# Designing a nanobody against a Nitrospina ferredoxin

The target is a putative ferredoxin from Nitrospina, possibly a single domain of it: MPKITVHDTETGEQKVFKVGYGGNLRKAAQHHDISLYRGLHEYTNCHGMGSCGTCLVEIEPMEHVNDHGLIEKLHKINGNRKLACRTKVYGDISIKTKLVE

The starting nanobody, numbered sequentially along its chain: QVQLVETGGGSVQAGDSLTLSCAASERISSFDTIGWYRQVPGKEREPVAALDIRNGGTNYADSVEGRFTISRDNAKNTMYLRMSSLKPEDTAVYYCAAEDIGDDGGLYEYWGQGTQVTVSS

Predicted structure:
């Protein structure tokens, strides 16, 4: 099972959890009680619909996640950044969370 | 082979509305995401609108937010782009698109042949 190392940019904390192969990053983090949202975004996000952009993460290595799709392209999200709600995990990754204030 | 066929393009005046249709040869429910791109000659195709098949979430480019609406009719196996308050800068060839994420995480994209929309001042 892929291992996710989480670096919370709000708190400076590091957490680790595992996800099933091809599992959704946002859902897996929620299952492990790991918040991806800073402050009030915890309550005002789009619940994985892709429209709010508040589940933005930086990912390394990008080879262990799916390619950027149309929704991420619409929001001009590229490079090592993805929306956790649009991210499937296929290998071990490190992520930085809580990038949207 | 997935086939997507756009219809409904044409010439209109600024401020008019126009609805594009895209018929799919496979069930729209089989894709992860459907949407629309547009291309002005000499520029790269740009995304315009997306619909997440799994959760129904809609997403739009900033330049069309509030003016364009993506929708689908599963019974007709057709997606739509309703364009209102059209501007000359919306003039482009519009492509419908469908996406699947493979088991390896790779993106598989399918495209229509495009339909011209021309908006005169």
């Amino acid at each position: 099972m892929p291992k996710i190392t989480v670096h919370d940019t709000e708190t400076g904390e590091q957490k680790v959890f595992k996800v099933g192969y091809g599992g959704n990053l946002r859902k897996a983090a929620q299952h492990h009680d790991i918040s991806l949202y800073r402050g009030l975004h915890e309550y005002t996000n789009c619940h994985g619909m892709g429209s709010c952009g508040t589940c933005l993460v930086e990912i390394e290595p990008m080879e262990h996640v799916n390619d950027h799709g149309l929704i991420e392209k619409l929001h001009k999200i590229n490079g090592n950044r993805k929306l956790a709600c649009r991210t499937k995990v296929y290998g071990d990754i490190s992520i930085k969370t809580k990038l949207v204030e | 082979q997935v086939q997507l066929v756009e219809t409904g393009g044409g010439s209109v005046q600024a401020g008019d509305s126009l609805t594009l249709s895209c018929a799919a040869s496979e069930r729209i429910s089989s894709f992860d995401t459907i949407g629309w791109y547009r291309q002005v000659p000499g520029k790269e195709r740009e995304p315009v609108a997306a619909l997440d098949i799994r959760n129904g979430g809609t997403n739009y480019a900033d330049s069309v937010e509030g003016r364009f609406t993506i929708s689908r009719d599963n019974a007709k196996n057709t997606m739509y782009l309703r364009m209102s308050s059209l501007k000359p800068e919306d003039t482009a060839v519009y492509y419908c698109a469908a996406e699947d994420i493979g088991d390896d995480g790779g993106l598989y994209e399918y495209w229509g042949q495009g339909t011209q929309v021309t908006v005169s001042s």

All structures and effects on binding here come from a structure prediction model, so they are presumably reasonable guesses, but none is measured.

## The binder's CDR1 and CDR2

With the starting nanobody as the reference, what does the replacement T33D in its CDR1 do?

Prediction: The mutant is expected to be a weaker binder. T33 rests against the target's helical residues L70 and I71, whereas aspartate gives up that packing for a salt bridge to the target's R86. The bridge apparently does not repay the loss of threonine's methyl group beside these nonpolar side chains.

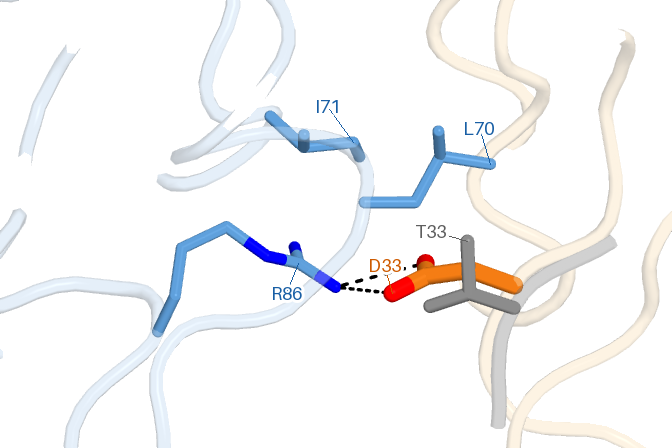
T33D near the target's L70, I71 and R86, with the old side chain gray, the new one orange and target residues blue. Dashes in these pictures mark polar contacts in a single prediction; only those that persist from model to model count as bonds in the text.

What happens with D52W in CDR2?

Prediction: A large loss. D52 forms a salt bridge with the target's R86, and with tryptophan the model cannot place the binder reliably. Losing the negative charge, adding a bulky ring, or both could be responsible.

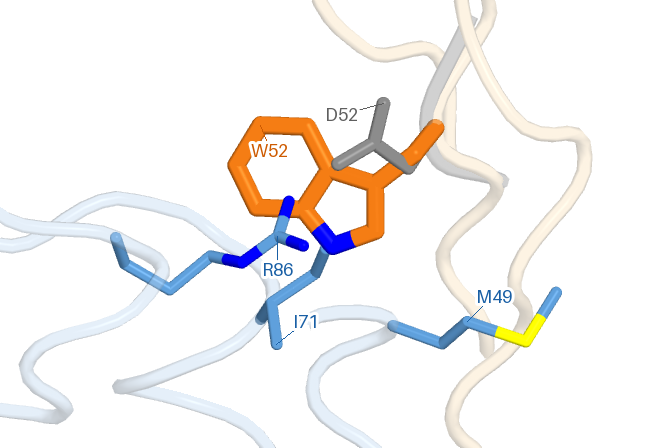
D52W laid onto the reference pose, with the target's M49, I71 and R86.

How does N55Y, further along CDR2, compare?

Prediction: Predicted affinity is about the same. N55 hydrogen bonds to the backbone of the target's G48 and lies against M49. Tyrosine keeps the M49 contact and reaches the target's K27, but drops the bond. Elsewhere, the binder's N59 loses its bond to M49's backbone, while its D32 and I101 engage the target's K88. These changes seem to cancel, and the reference stays.

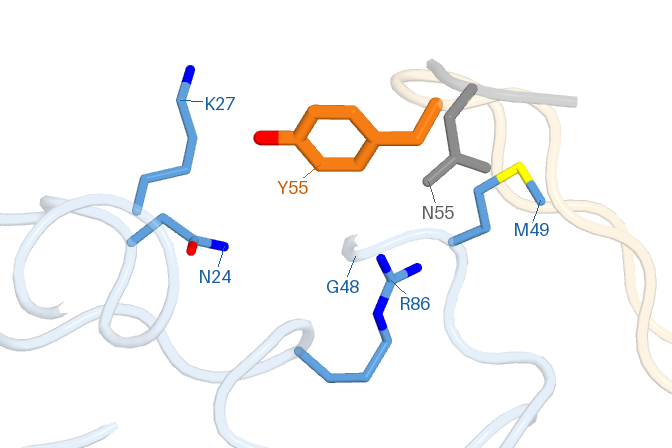
N55Y with the target's K27, G48, M49 and R86.

## Around the target's L70 and I71

What if A50S and G57E in CDR2 come together with E99F in CDR3?

Prediction: This mutant is much less likely to bind, by the model, and has no dependable pose. In the reference, A50 touches the target's L70 and G57 only grazes M49. E99 lies against the target's G69 and L70 and hydrogen bonds to L70's backbone. Phenylalanine's ring cannot make that bond, and serine puts a polar group beside leucine, but neither can be singled out.

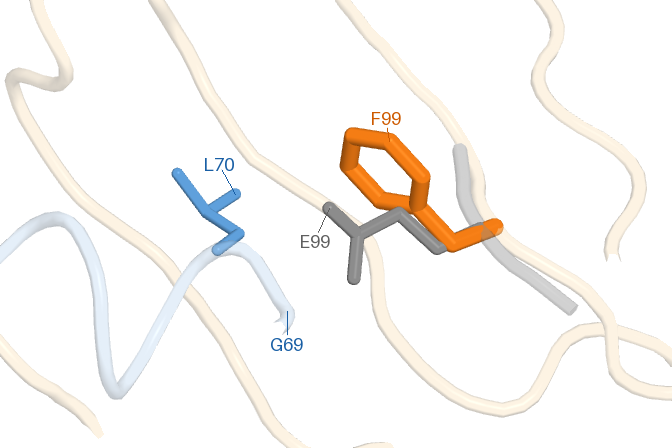
E99F superimposed on the reference pose, beside the target's G69 and L70.

How do G35V, N59H and G105S, one in each CDR, fare together?

Prediction: The predicted effect is strongly negative, with no convincing placement of the binder. N59 normally hydrogen bonds to the target's H75 and the backbones of M49 and S51, while touching S51 and I71. Histidine may fit this network poorly. However, G35 sits near the target's L70 and G105 pairs backbone to backbone with its D67, so either glycine could also matter.

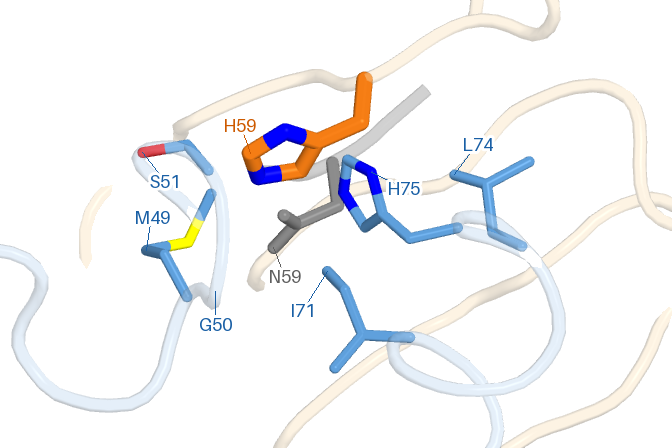
N59H among the target's M49, G50, S51, I71, L74 and H75.

What about D32Q and I34Y in CDR1 with G105L in CDR3?

Prediction: Predicted affinity is far lower, and the binding position becomes uncertain. D32 and I34 merely brush the target's K88 and L70, respectively, while G105 makes the backbone bond to D67. Leucine might crowd that close approach, or tyrosine might disturb the nanobody's own packing. The combination cannot separate these possibilities.

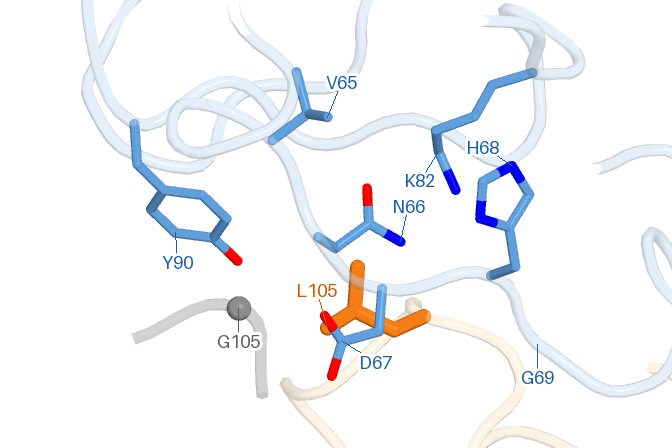
G105L placed on the reference pose, near the target's V65 through G69 and Y90.

What does G35S do by itself?

Prediction: The model gives a large loss and no trustworthy pose. G35 hardly contacts the target's L70, so lost contacts do not explain this. The position may have no room for a side chain, which would also fit the earlier mutant containing G35V.

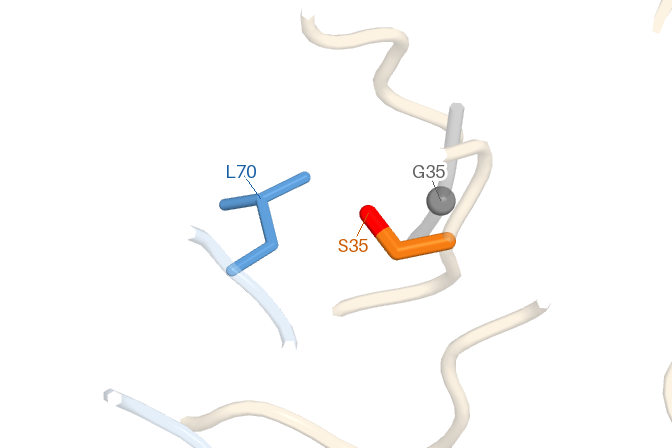
G35S next to the target's L70.

How does the binder respond to T58A and N59S in CDR2 plus L107N in CDR3?

Prediction: It is expected to be a weaker binder. Position 58 skims the target's S51 before and after. Serine at 59, shorter than asparagine, loses the hydrogen bonds to the target's M49, S51 and H75. N107 still bonds to and touches the target's D67 but loses leucine's contact with G69, while the binder's I101 picks up K88. The dismantled network at 59 is a plausible cause, though it is not tested alone.

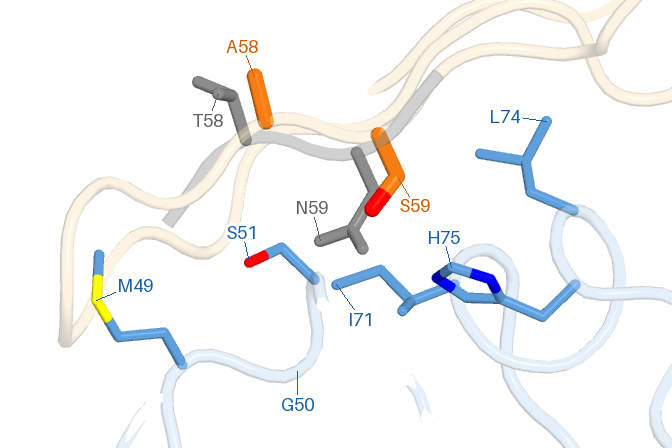
N59S and T58A with the target's M49, G50, S51, I71, L74 and H75.

## The target's M49 loop and neighbouring helix

What follows from G56A in CDR2?

Prediction: The predicted effect is neutral. G56 is only just in reach of the target's M49, and alanine makes no lasting contact. The binder's R54 comes near the target's similarly charged K27, without an evident net cost. The reference is unchanged.

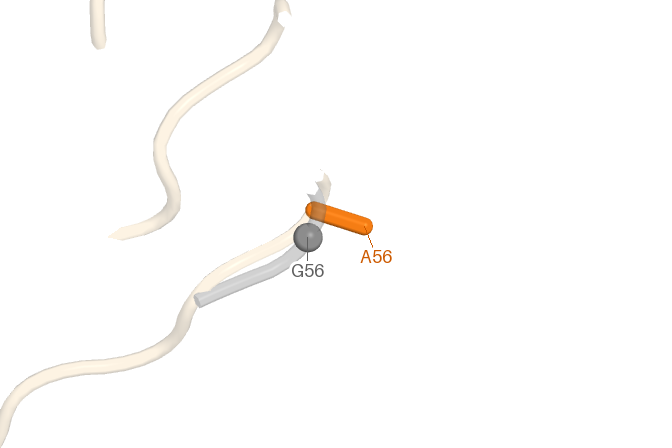
G56A, with no target residue close enough to draw.

What does T33Y do in CDR1?

Prediction: The mutant is far less likely to bind, by the model. Threonine's fit against the target's L70 and I71 gives way to an unresolved pose. Together with T33D, this suggests that the site suits a compact, uncharged residue and cannot accommodate an aromatic ring.

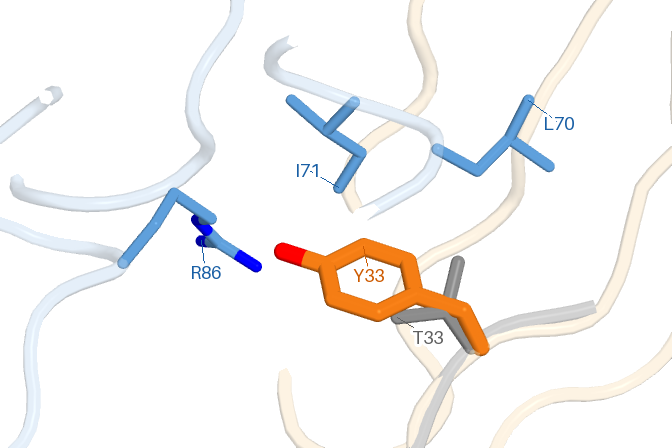
T33Y laid onto the reference pose, with the target's L70, I71 and R86.

And E109F in CDR3?

Prediction: Predicted affinity is lower. E109 forms a salt bridge with K73 on the target's helix, whereas phenylalanine finds no consistent partner. The charge pair probably contributes something that a nonpolar ring cannot replace.

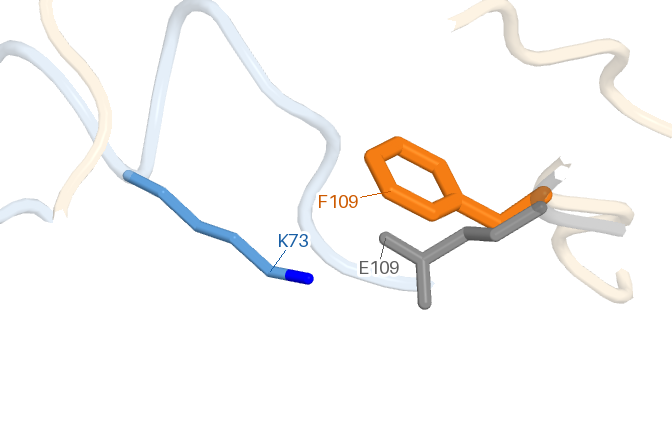
E109F beside the target's K73.

What comes of combining G57S in CDR2 with G105M and L107F in CDR3?

Prediction: A loss. S57 and M105 make no stable target contact, and F107 touches only the target's G69, so the backbone bonds from 105 and 107 to its D67 disappear. The binder's N59 also lets go of the target's M49 and S51. Its I101 gains packing and a backbone hydrogen bond with the target's K88, apparently too little to compensate.

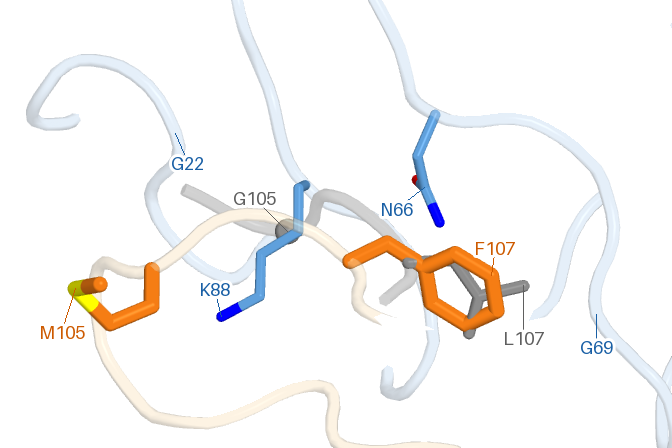
L107F and G105M, with the old binder laid onto the new pose, near the target's G22, N66, G69 and K88.

How does G57F fare alone?

Prediction: The mutant is expected to bind about as well as the reference, which stays in place. Phenylalanine settles against the target's M49, which glycine scarcely reaches. Meanwhile, the binder's N55 and N59 lose their bonds to the target's backbone at G48, M49 and S51, and its R54 approaches the target's positive R86. New nonpolar packing may simply offset those costs.

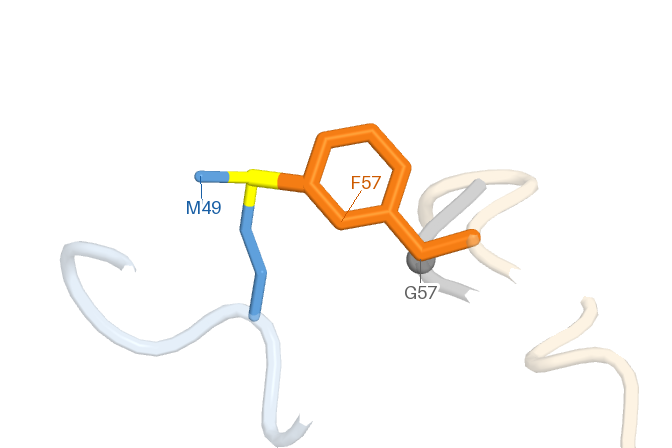
G57F with the target's M49.

## CDR3 and the target's loops

What does the charge reversal D104R do in CDR3?

Prediction: A gain, and this mutant becomes the reference. D104 lightly touches the target's Y90, and the longer arginine brushes Y21 as well. The binder's I101 also comes to rest on the target's K88. These modest contacts do not fully explain the result, although removing a negative charge from a loop that runs past the target's D67 might help.

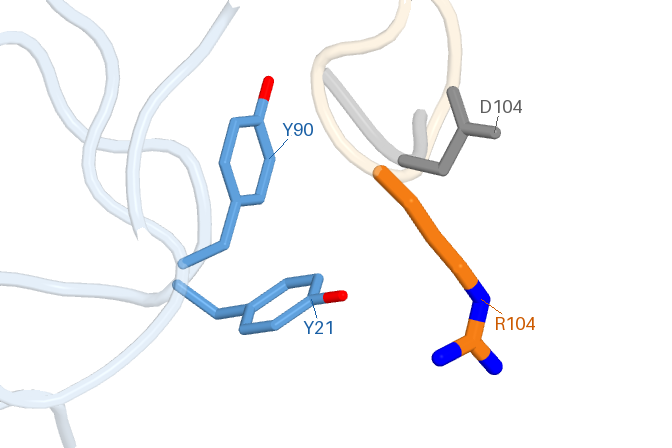
D104R near the target's Y21 and Y90.

With R104 in place, what do N55D in CDR2 and I101L and G106R in CDR3 do?

Prediction: The mutant is expected to be a stronger binder, and all three replacements carry into the new reference. D55 stays against the target's M49 and exchanges the G48 backbone bond for a salt bridge with R86, which already pairs with the binder's D52. L101 touches the target's N66 as well as K88, while R106, like glycine, only skirts D67.

The binder's R104 now hydrogen bonds to the target's Y21 and lies against Y90, although its T33 loses I71 and its L107 loses G69. The added charge pairing is an appealing explanation, but the credit belongs to the group.

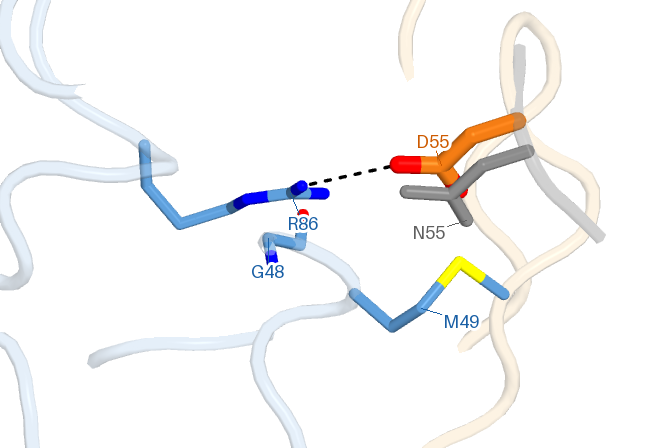
N55D with the target's G48, M49 and R86.

How do T33Y in CDR1 and R106K and L107Y in CDR3 affect this reference?

Prediction: Predicted affinity falls sharply, and no reliable pose emerges. In the reference, T33 touches the target's L70, L107 contacts D67 and bonds to it through its backbone, and R106 is peripheral. T33Y alone causes a large predicted loss in the starting design and may suffice here, so little can be concluded about the other two.

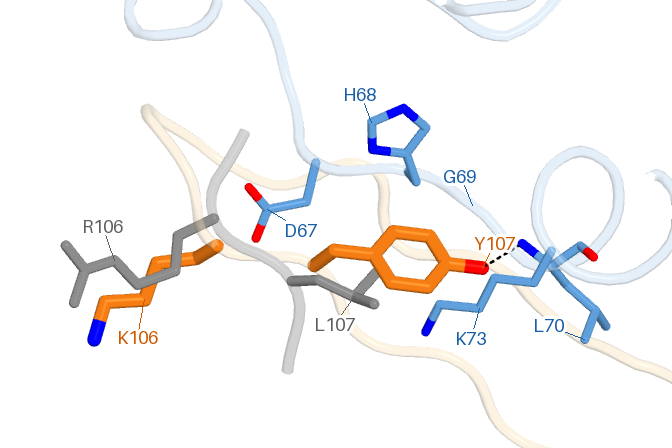
L107Y and R106K with the target's D67, H68, G69, L70 and K73.

What happens with D55N, R104D and R106G, which restore the starting residues?

Prediction: The predicted effect is strongly negative. N55 recovers its bond to the target's G48 backbone but gives up the R86 salt bridge. D104 loses the bond to the target's Y21 and barely reaches Y90. Position 106 remains marginal, and the binder's T33 regains the target's I71. Since L101 is retained, it seems unable to sustain the predicted gains alone.

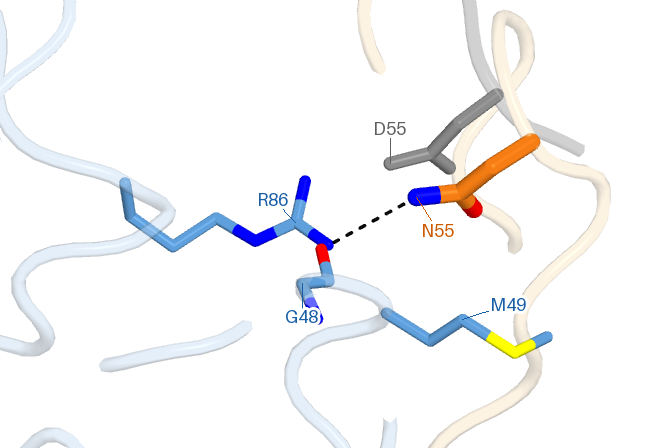
D55N beside the target's G48, M49 and R86.

What about L101P, G105A and R106Y, all in CDR3?

Prediction: A large loss. Proline gives up leucine's packing against the target's N66 and K88. A105 keeps the backbone bond to the target's D67 and adds contact with Y90, while Y106 only grazes D67. The binder's D32 gains a salt bridge to the target's K88, and its T33 regains I71. Lost packing, proline's rigid backbone or the removed positive charge could each outweigh those additions.

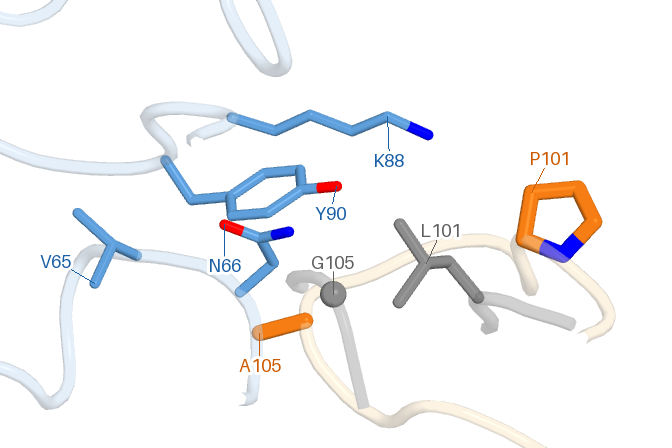
G105A and L101P with the target's V65, N66, K88 and Y90.

## What this target wants

The best design carries N55D, I101L, D104R and G106R. It is expected to be a much stronger binder than the start, although its modelled interface is only moderately confident.

Its sequence is: QVQLVETGGGSVQAGDSLTLSCAASERISSFDTIGWYRQVPGKEREPVAALDIRDGGTNYADSVEGRFTISRDNAKNTMYLRMSSLKPEDTAVYYCAAEDLGDRGRLYEYWGQGTQVTVSS

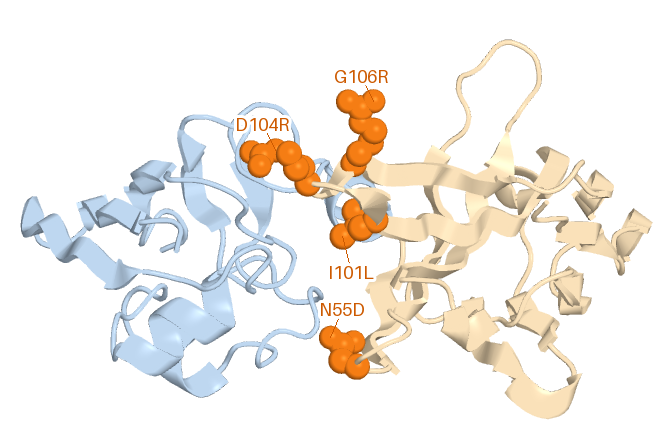
The final complex, with the target pale blue, the binder pale orange and side chains that differ from the start as orange spheres.

On the target's helix, the predictions favor a close fit around L70, supplied by the binder's T33, Y37, A50 and E99, with a compact, uncharged residue at 33 and glycine at 35. The framework residues Y37 and P47, the latter against the target's K73 and L74, contribute contacts but are untested.

They also favor acidic side chains facing the target's positive ones: the binder's D52 and probably D55 at R86, and E109 at K73. Asparagine at 59 appears well suited to linking the target's M49 loop with H75. In CDR3, the favored pattern has arginine at 104 by the target's Y21 and Y90, with G105 and L107 holding their backbone bonds to D67. The evidence for leucine at 101 and arginine at 106 comes only from combinations.

The predictions argue against bulky rings at 33 and 52, aspartate at 33, a side chain at 35, and removing the charge at 109. Binder positions 55 to 57 tolerate the larger residues tried singly, but bulk there brings no predicted gain.